# Reading the interface between a minibinder and YbeY

The target is the endoribonuclease YbeY from a candidate division KSB1 bacterium. The site centres on an exposed strand edge, with hydrophobic helix surfaces and polar loops around it. The binder is an 80-residue protein built mainly of strands.

Target sequence: MAGLLEKIWQAHGANAAEVEVQFVAEAMICSLHEQFLQDPSPTDIITFDLGVTPDHRRLALLCICPAVAARHARRFHTTLRREIHRLIVHGILHLLGYDDHDPGRRRRMRYRERAILKQLAV

Starting binder: QLLKSDDGDYIVIVFNSDDDDESNRLILLFRFVREEGDNTRVWEVTVTVGGRSRTRIVRVEPDDDDDGIIAVVDEEDDSQ

Computed backbone of the complex, before any changes:
């Protein structure tokens, strides 16, 4: 995990935020999804961009559900490991200012996501 | 370690630094404030590190892939 984060930061070279990855059970991710987004259905990741904390570091939290990711990996004929890596890259791209608010921005974000994943030899 | 409580209209998420140093403990307290627009919910988040706290306004909206993005939007700090 640390090596993956270092490769992503090297590829972008930008403001190194402290990224905390937390793996949570399906019950927990559904609870977070419901509380924050009013949708109790499972999701694979919830991303918190916490900005500058009181100790003057930029902090981000990626809450990832491996159970949901595993189901997605089977559906898309890939490995759990690759799906987890994709989710981390996806979250970090949001932290770097990418978004998917419209089809054009979504296409650009997914294109960049695939490019980074190719570089990560996983 | 991530811990969550959902008592009433707030959420507490606690990250203990590995091992034994509570001075590095990170606590997030989210308190729901209001809805804005169609899909945006506004929360007040208090971030506490080492006994020091900062409170900010965050806006939560769904991602198109059904995951969520929670970002700090600090309207109280825009004069700084």
């Amino acid at each position: 995990m640390a090596g993956l984060l270092e490769k992503i930061w090297q590829a972008h070279g930008a403001n190194a935020a402290e990224v905390e990855v937390q793996f949570v059970a399906e019950a927990m991710i559904c609870s977070l999804h419901e509380q924050f987004l009013q949708d109790p259905s499972p999701t694979d990741i919830i991303t918190f961009d916490l900005g500058v904390t009181p100790d003057h570091r930029r902090l981000a939290l990626l809450c990832i559900c491996p159970a949901v990711a595993a189901r997605h990996a089977r559906r898309f004929h890939t490995t759990l490991r690759r799906e987890i890596h994709r989710l981390i890259v996806h979250g970090i791209l949001h932290l770097l200012g990418y978004d998917d608010h419209d089809p054009g921005r979504r296409r650009r974000m997914r294109y960049r996501e695939r490019a980074i994943l190719k570089q990560l030899a996983v | 370690q991530l811990l969550k409580s959902d008592d009433g209209d707030y959420i507490v998420i606690v990250f203990n630094s590995d091992d034994d140093d509570e001075s590095n403990r990170l606590i997030l307290l989210f308190r729901f404030v209001r809805e804005e627009g169609d899909n945006t919910r506004v929360w007040e988040v208090t971030v506490t590190v080492g006994g020091r706290s900062r409170t900010r306004i965050v806006r939560v909206e769904p991602d198109d892939d059904d995951d969520g993005i929670i970002a700090v939007v600090d309207e109280e700090d825009d004069s700084q």

Nothing here is measured: the structures are computed, and each effect comes from comparing modelled interfaces. Every swap is in the binder, and each mutant is made from and compared with the baseline, the best design so far.

## 1. K4G/S53K

With K4G/S53K, predicted binding holds steady versus the baseline. In the first strand, binder K4 lies against target M28, S31 and L32 and hydrogen-bonds to S31; glycine gives all this up. Binder position 53 loses its faint touch on target P54. New backbone hydrogen bonds from binder D67 and G68 to target T43 may compensate. Neither swap is kept.

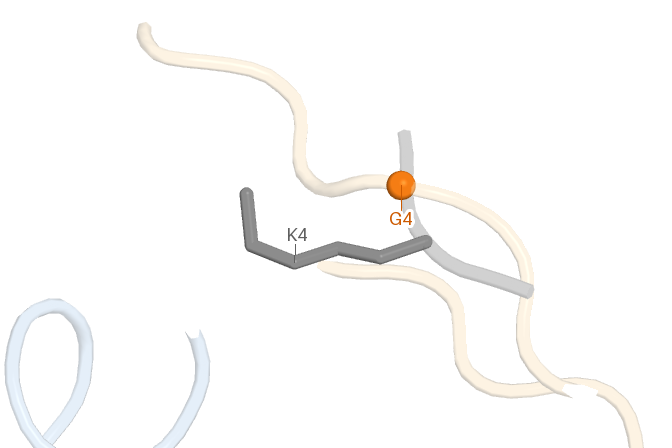
K4G, with the old binder overlaid on the new pose, in the close-up colours of gray (old side chain), orange (new) and blue (target residues, none near enough to draw here). Here and below, any dashes link polar atoms that lie close in one sampled model; some don't hold up in repeat predictions, and the text doesn't count them.

## 2. P62M

The binder bearing P62M is predicted to stick about as well as the baseline. Proline in the fifth strand only grazes target L37, whereas methionine rests against it. The hydrophobic pairing is reasonable but brings no evident advantage, so proline stays.

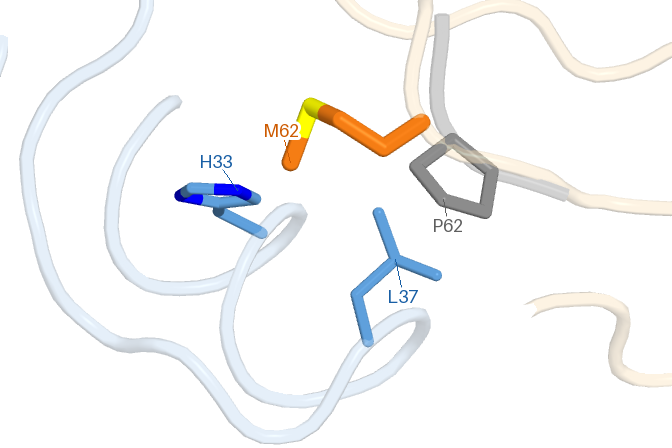
P62M with target H33 and L37.

## 3. V49S

The modelled effect of V49S on target engagement is negligible. Valine and serine alike only brush target P54 and D55 from the fourth strand, so there is probably little to lose. Added packing elsewhere, including binder L2 on target L32, does not change the outcome. Valine remains.

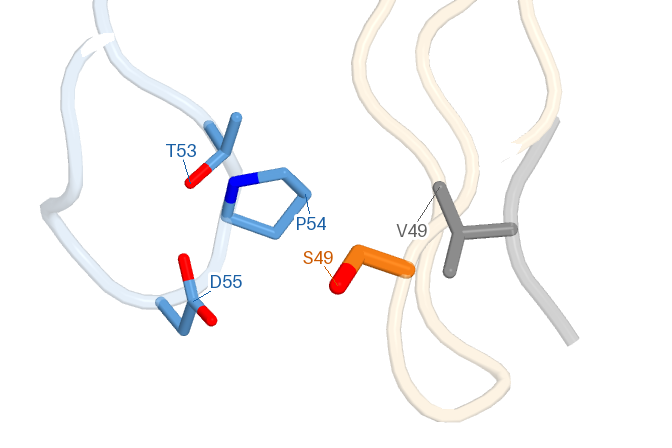
V49S with target T53, P54 and D55.

## 4. R41F/E61Q

The predicted interaction between the target and the R41F/E61Q mutant is essentially unaffected. Phenylalanine preserves the fourth strand's packing on target Q38 but cannot make arginine's hydrogen bond. Binder position 61 loses its marginal contact with target L37 and H101. A new hydrogen bond from binder R54 to the backbone of target V52 may offset these losses. The baseline stands.

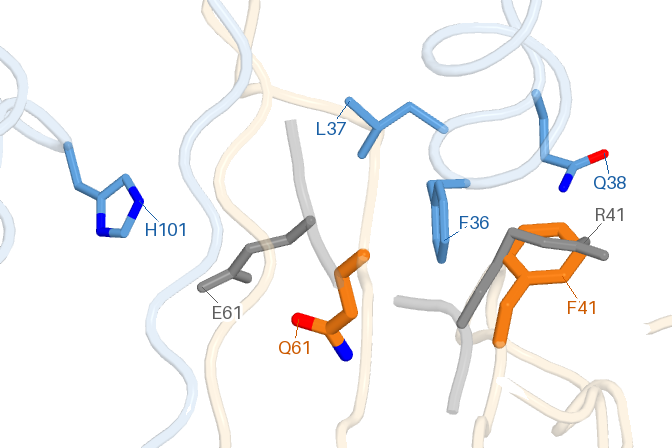
R41F/E61Q with target F36, L37, Q38 and H101.

## 5. D6E

With D6E, computed binding stays level with the baseline. Aspartate in the first strand hardly reaches target Q35, while the longer glutamate hydrogen-bonds to it. Exposed hydrogen bonds compete with water, which may be why this one adds so little. The swap is dropped.

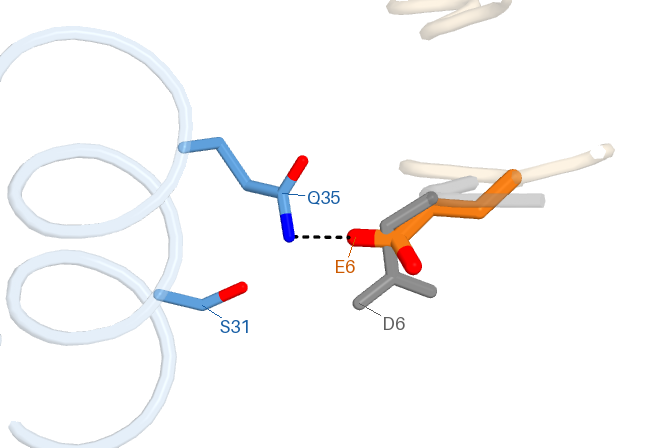
D6E with target S31 and Q35.

## 6. K4F

The K4F binder is expected to hold the target as well as the baseline does. The ring covers target M28, S31 and L32, as lysine's carbon chain did, without the hydrogen bond to S31. That bond appears dispensable, but the ring offers no gain and lysine stays.

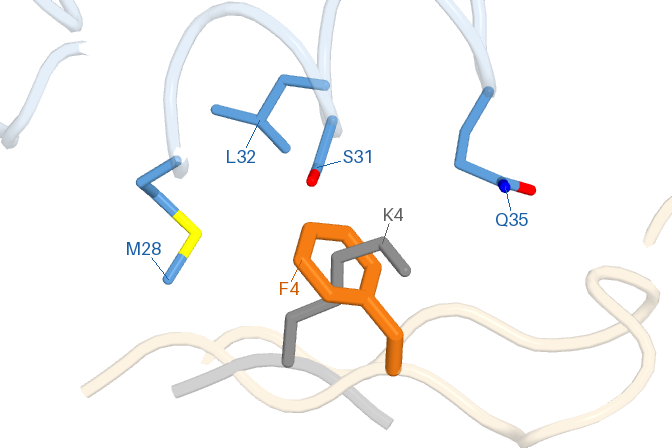
K4F with target M28, S31, L32 and Q35, the old binder overlaid on the new pose.

## 7. F30W/D67I

Predicted target engagement with F30W/D67I is comparable to the baseline. Tryptophan in the third strand meets the same target aromatics as phenylalanine, F36 and F48. In the loop before the last strand, isoleucine keeps aspartate's contact with target I45 and adds H90. The extra hydrophobic surface brings no net benefit, and neither swap is retained.

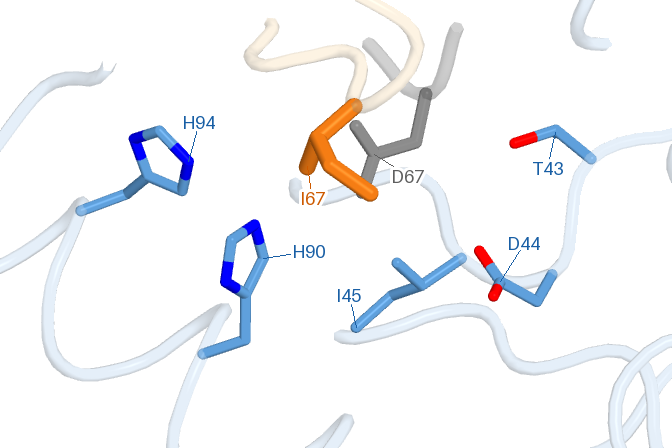
D67I with target T43, D44, I45, H90 and H94.

## 8. K4L

The modelled interaction is little changed by K4L. Leucine also sits on target M28, S31 and L32 without a hydrogen bond. Lysine, phenylalanine, leucine and, in a double mutant, glycine all fare alike, suggesting that this side chain contributes little. Lysine is retained.

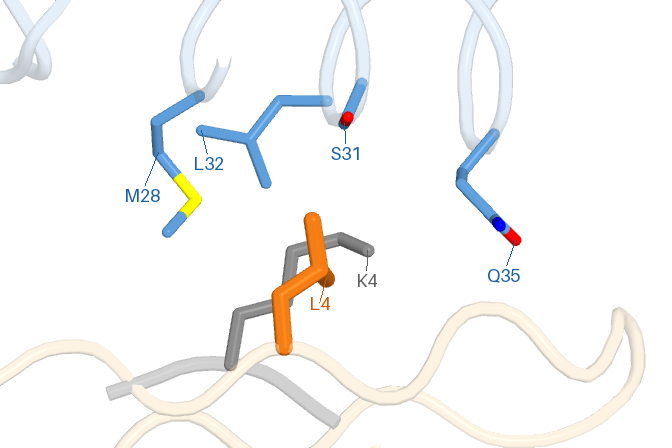
K4L with target M28, S31, L32 and Q35.

## 9. L28F/D67H

With L28F/D67H, predicted binding matches the baseline. Phenylalanine extends the third strand's contact from target L50 to L61. Histidine keeps the contact with target I45, reaches H90 and hydrogen-bonds to D44. These additions look sensible, and the contacts do not explain why they fail to help. The baseline is unchanged.

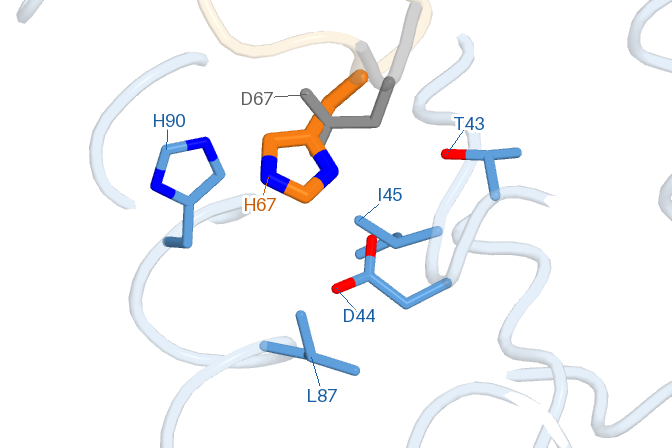
D67H with target T43, D44, I45, L87 and H90.

## 10. D64S/I69V

The binder bearing D64S/I69V is predicted to stick better than the baseline. Binder D64, in an acidic loop, forms a salt bridge with target R106 but sits near the like-charged target D100. Serine gives up the bridge and hydrogen-bonds to D100, plausibly relieving repulsion.

In the last strand, binder I69 lies on target T47 and H94. Valine instead nestles against target H33, L37 and I46, and its backbone pairs with I45 and T47. Neighbouring side chains in a strand point opposite ways, so this change of partners suggests the strand has slipped by one residue. Binder R41 also gains packing on target L37 and a hydrogen bond to the F36 backbone. Neither swap can be credited alone, and both enter the new baseline.

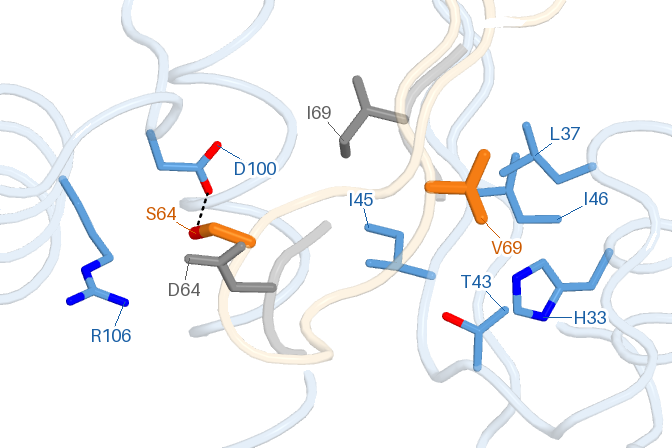
D64S/I69V with target H33, L37, T43, I45, I46, D100 and R106, the old binder overlaid on the new pose.

## 11. W43F/V73I

W43F/V73I has little computed effect on target engagement. In the fourth strand, the smaller ring keeps target F36 but loses Q35. In the last strand, isoleucine still touches target D49 but loses valine's backbone pairing with it and the packing on L50. A new hydrogen bond from binder R56 to the backbone of target L50 may partly compensate. Both swaps are dropped.

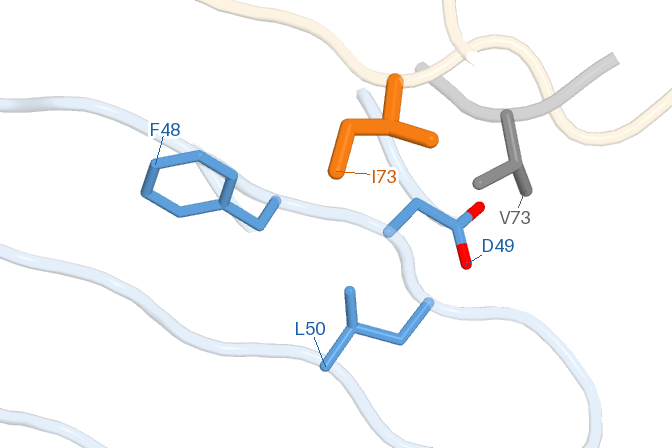
V73I with target F48, D49 and L50, the old binder overlaid on the new pose.

## 12. V49I

The interaction between the target and the V49I mutant is predicted to be unaffected. Isoleucine reaches target T53, where valine only skims P54 and D55. With serine also neutral earlier, this position seems peripheral. Valine stays.

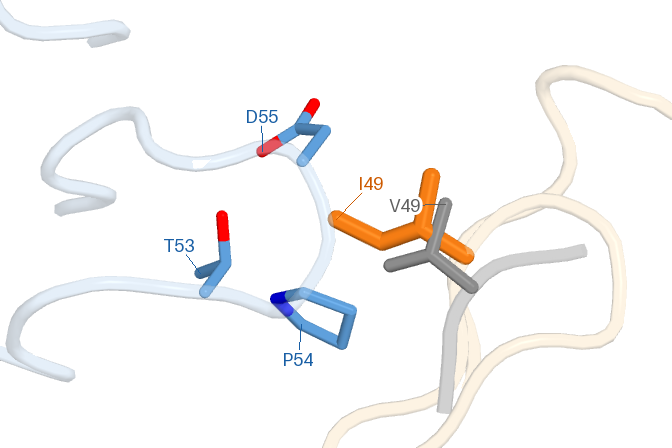
V49I with target T53, P54 and D55.

## 13. F15I/S17R

With F15I/S17R, predicted binding improves over the baseline. In the second strand, isoleucine keeps phenylalanine's contacts with target E20 and Q22 and adds L61. In the following loop, serine has no lasting contact, while arginine lies along target E20 and forms a salt bridge with E18. A long, positive side chain suits this acidic patch, although the closer hydrophobic fit could matter too. Binder V47 loses contact with target P54, but the pair becomes the new baseline.

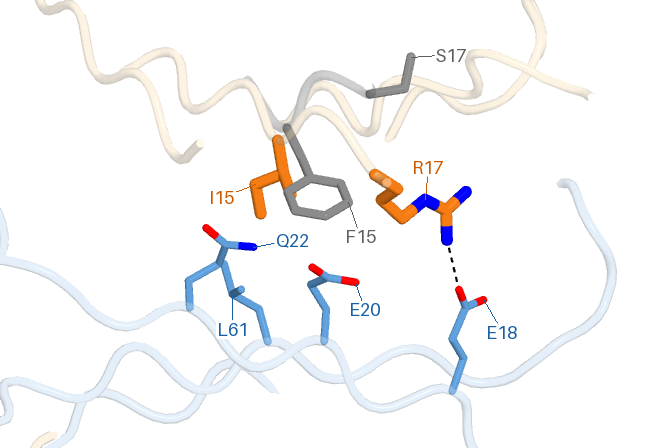
F15I/S17R with target E18, E20, Q22 and L61.

## 14. R56E

The binder bearing R56E is predicted to stick worse than the baseline. From the fifth strand, arginine hydrogen-bonds to the backbone of target V52. Glutamate cannot donate such a bond and makes only glancing contact. The pose shifts: binder R41 loses its hold on target F36 and L37, while binder D67 gains a hydrogen bond to target H90. Arginine probably helps position the binder, and it stays.

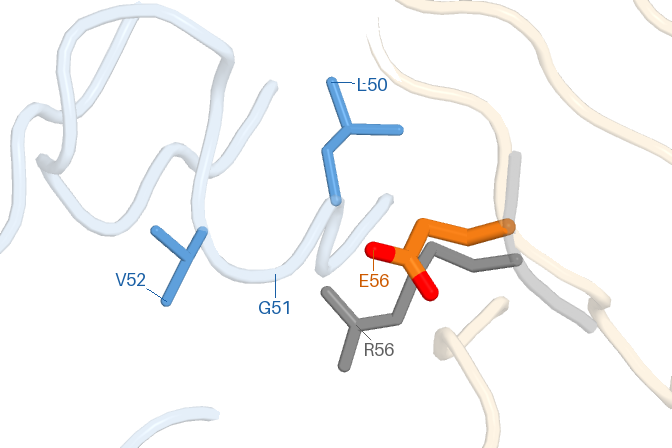
R56E with target L50, G51 and V52.

## 15. V72R

Modelled target engagement with V72R is improved relative to the baseline. Valine in the last strand rests on target D49. Arginine instead reaches target H94, hydrogen-bonding to both its backbone and its side chain. Length and hydrogen-bond donors likely suit this polar face better than a short hydrophobic group. This single swap is carried forward.

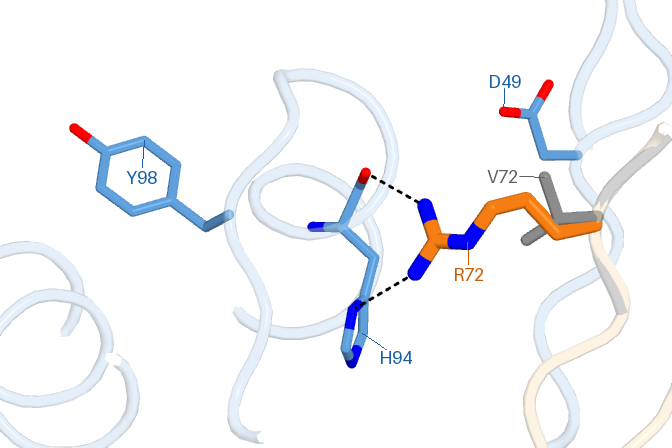
V72R with target D49, H94 and Y98.

## 16. F32E/V49I

The predicted interaction is about the same for the F32E/V49I mutant as for the baseline. Binder position 32, in the third strand, makes no lasting target contact with either side chain. Isoleucine lies on target D55 just as valine now does. Elsewhere, binder V73 gains contact with target G51 and binder R41 loses its hydrogen bond to the backbone of target F36. Neither swap is kept.

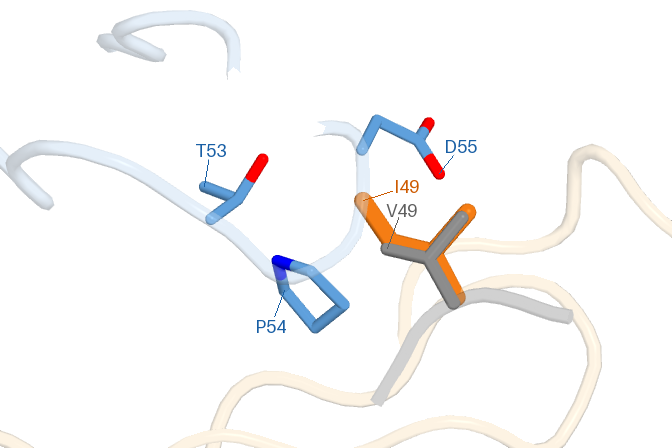
V49I with target T53, P54 and D55.

## What this target wants from a binder

The best design carries F15I/S17R/D64S/I69V/V72R. Its predicted binding is far better than the starting binder's, and its interface is modelled with confidence.

Final binder: QLLKSDDGDYIVIVINRDDDDESNRLILLFRFVREEGDNTRVWEVTVTVGGRSRTRIVRVEPDSDDDGVIARVDEEDDSQ

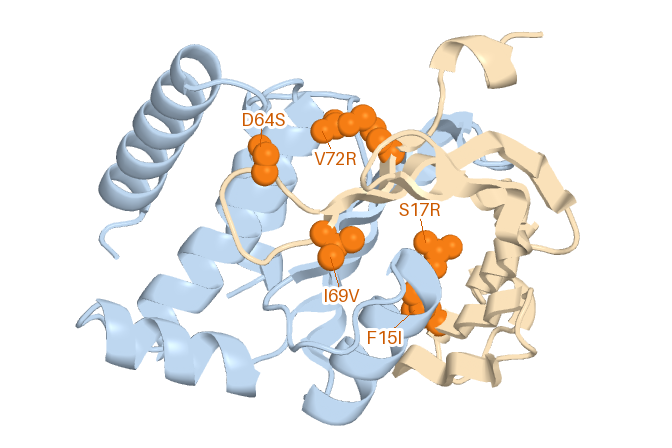
The final complex, with the target pale blue, the binder pale orange and side chains that differ from the start as orange spheres.

The predictions favor a strand that pairs with the target's exposed edge: binder V69, A71 and V73 make backbone hydrogen bonds along target I45, T47 and D49. Hydrophobic side chains fill in beside it, with binder V69 against target H33, L37 and I46, and binder I11, F30, W43 and V60 around target F36.

At the margins, they favor long hydrogen-bond donors: binder R56 for the backbone of target V52, and binder R72 for target H94. They also favor two pairs, each tested only together. One is binder R17 by target E18 with a branched hydrophobe at binder 15. The other is a small, neutral polar residue at binder 64, near target D100, with valine at binder 69.

They disfavor glutamate at binder 56, and an acid facing target D100 is probably best avoided too. Extra bulk at binder positions 4, 28, 30, 49, 62 and 67 shows no predicted benefit in the mutants tried, even where it adds contacts.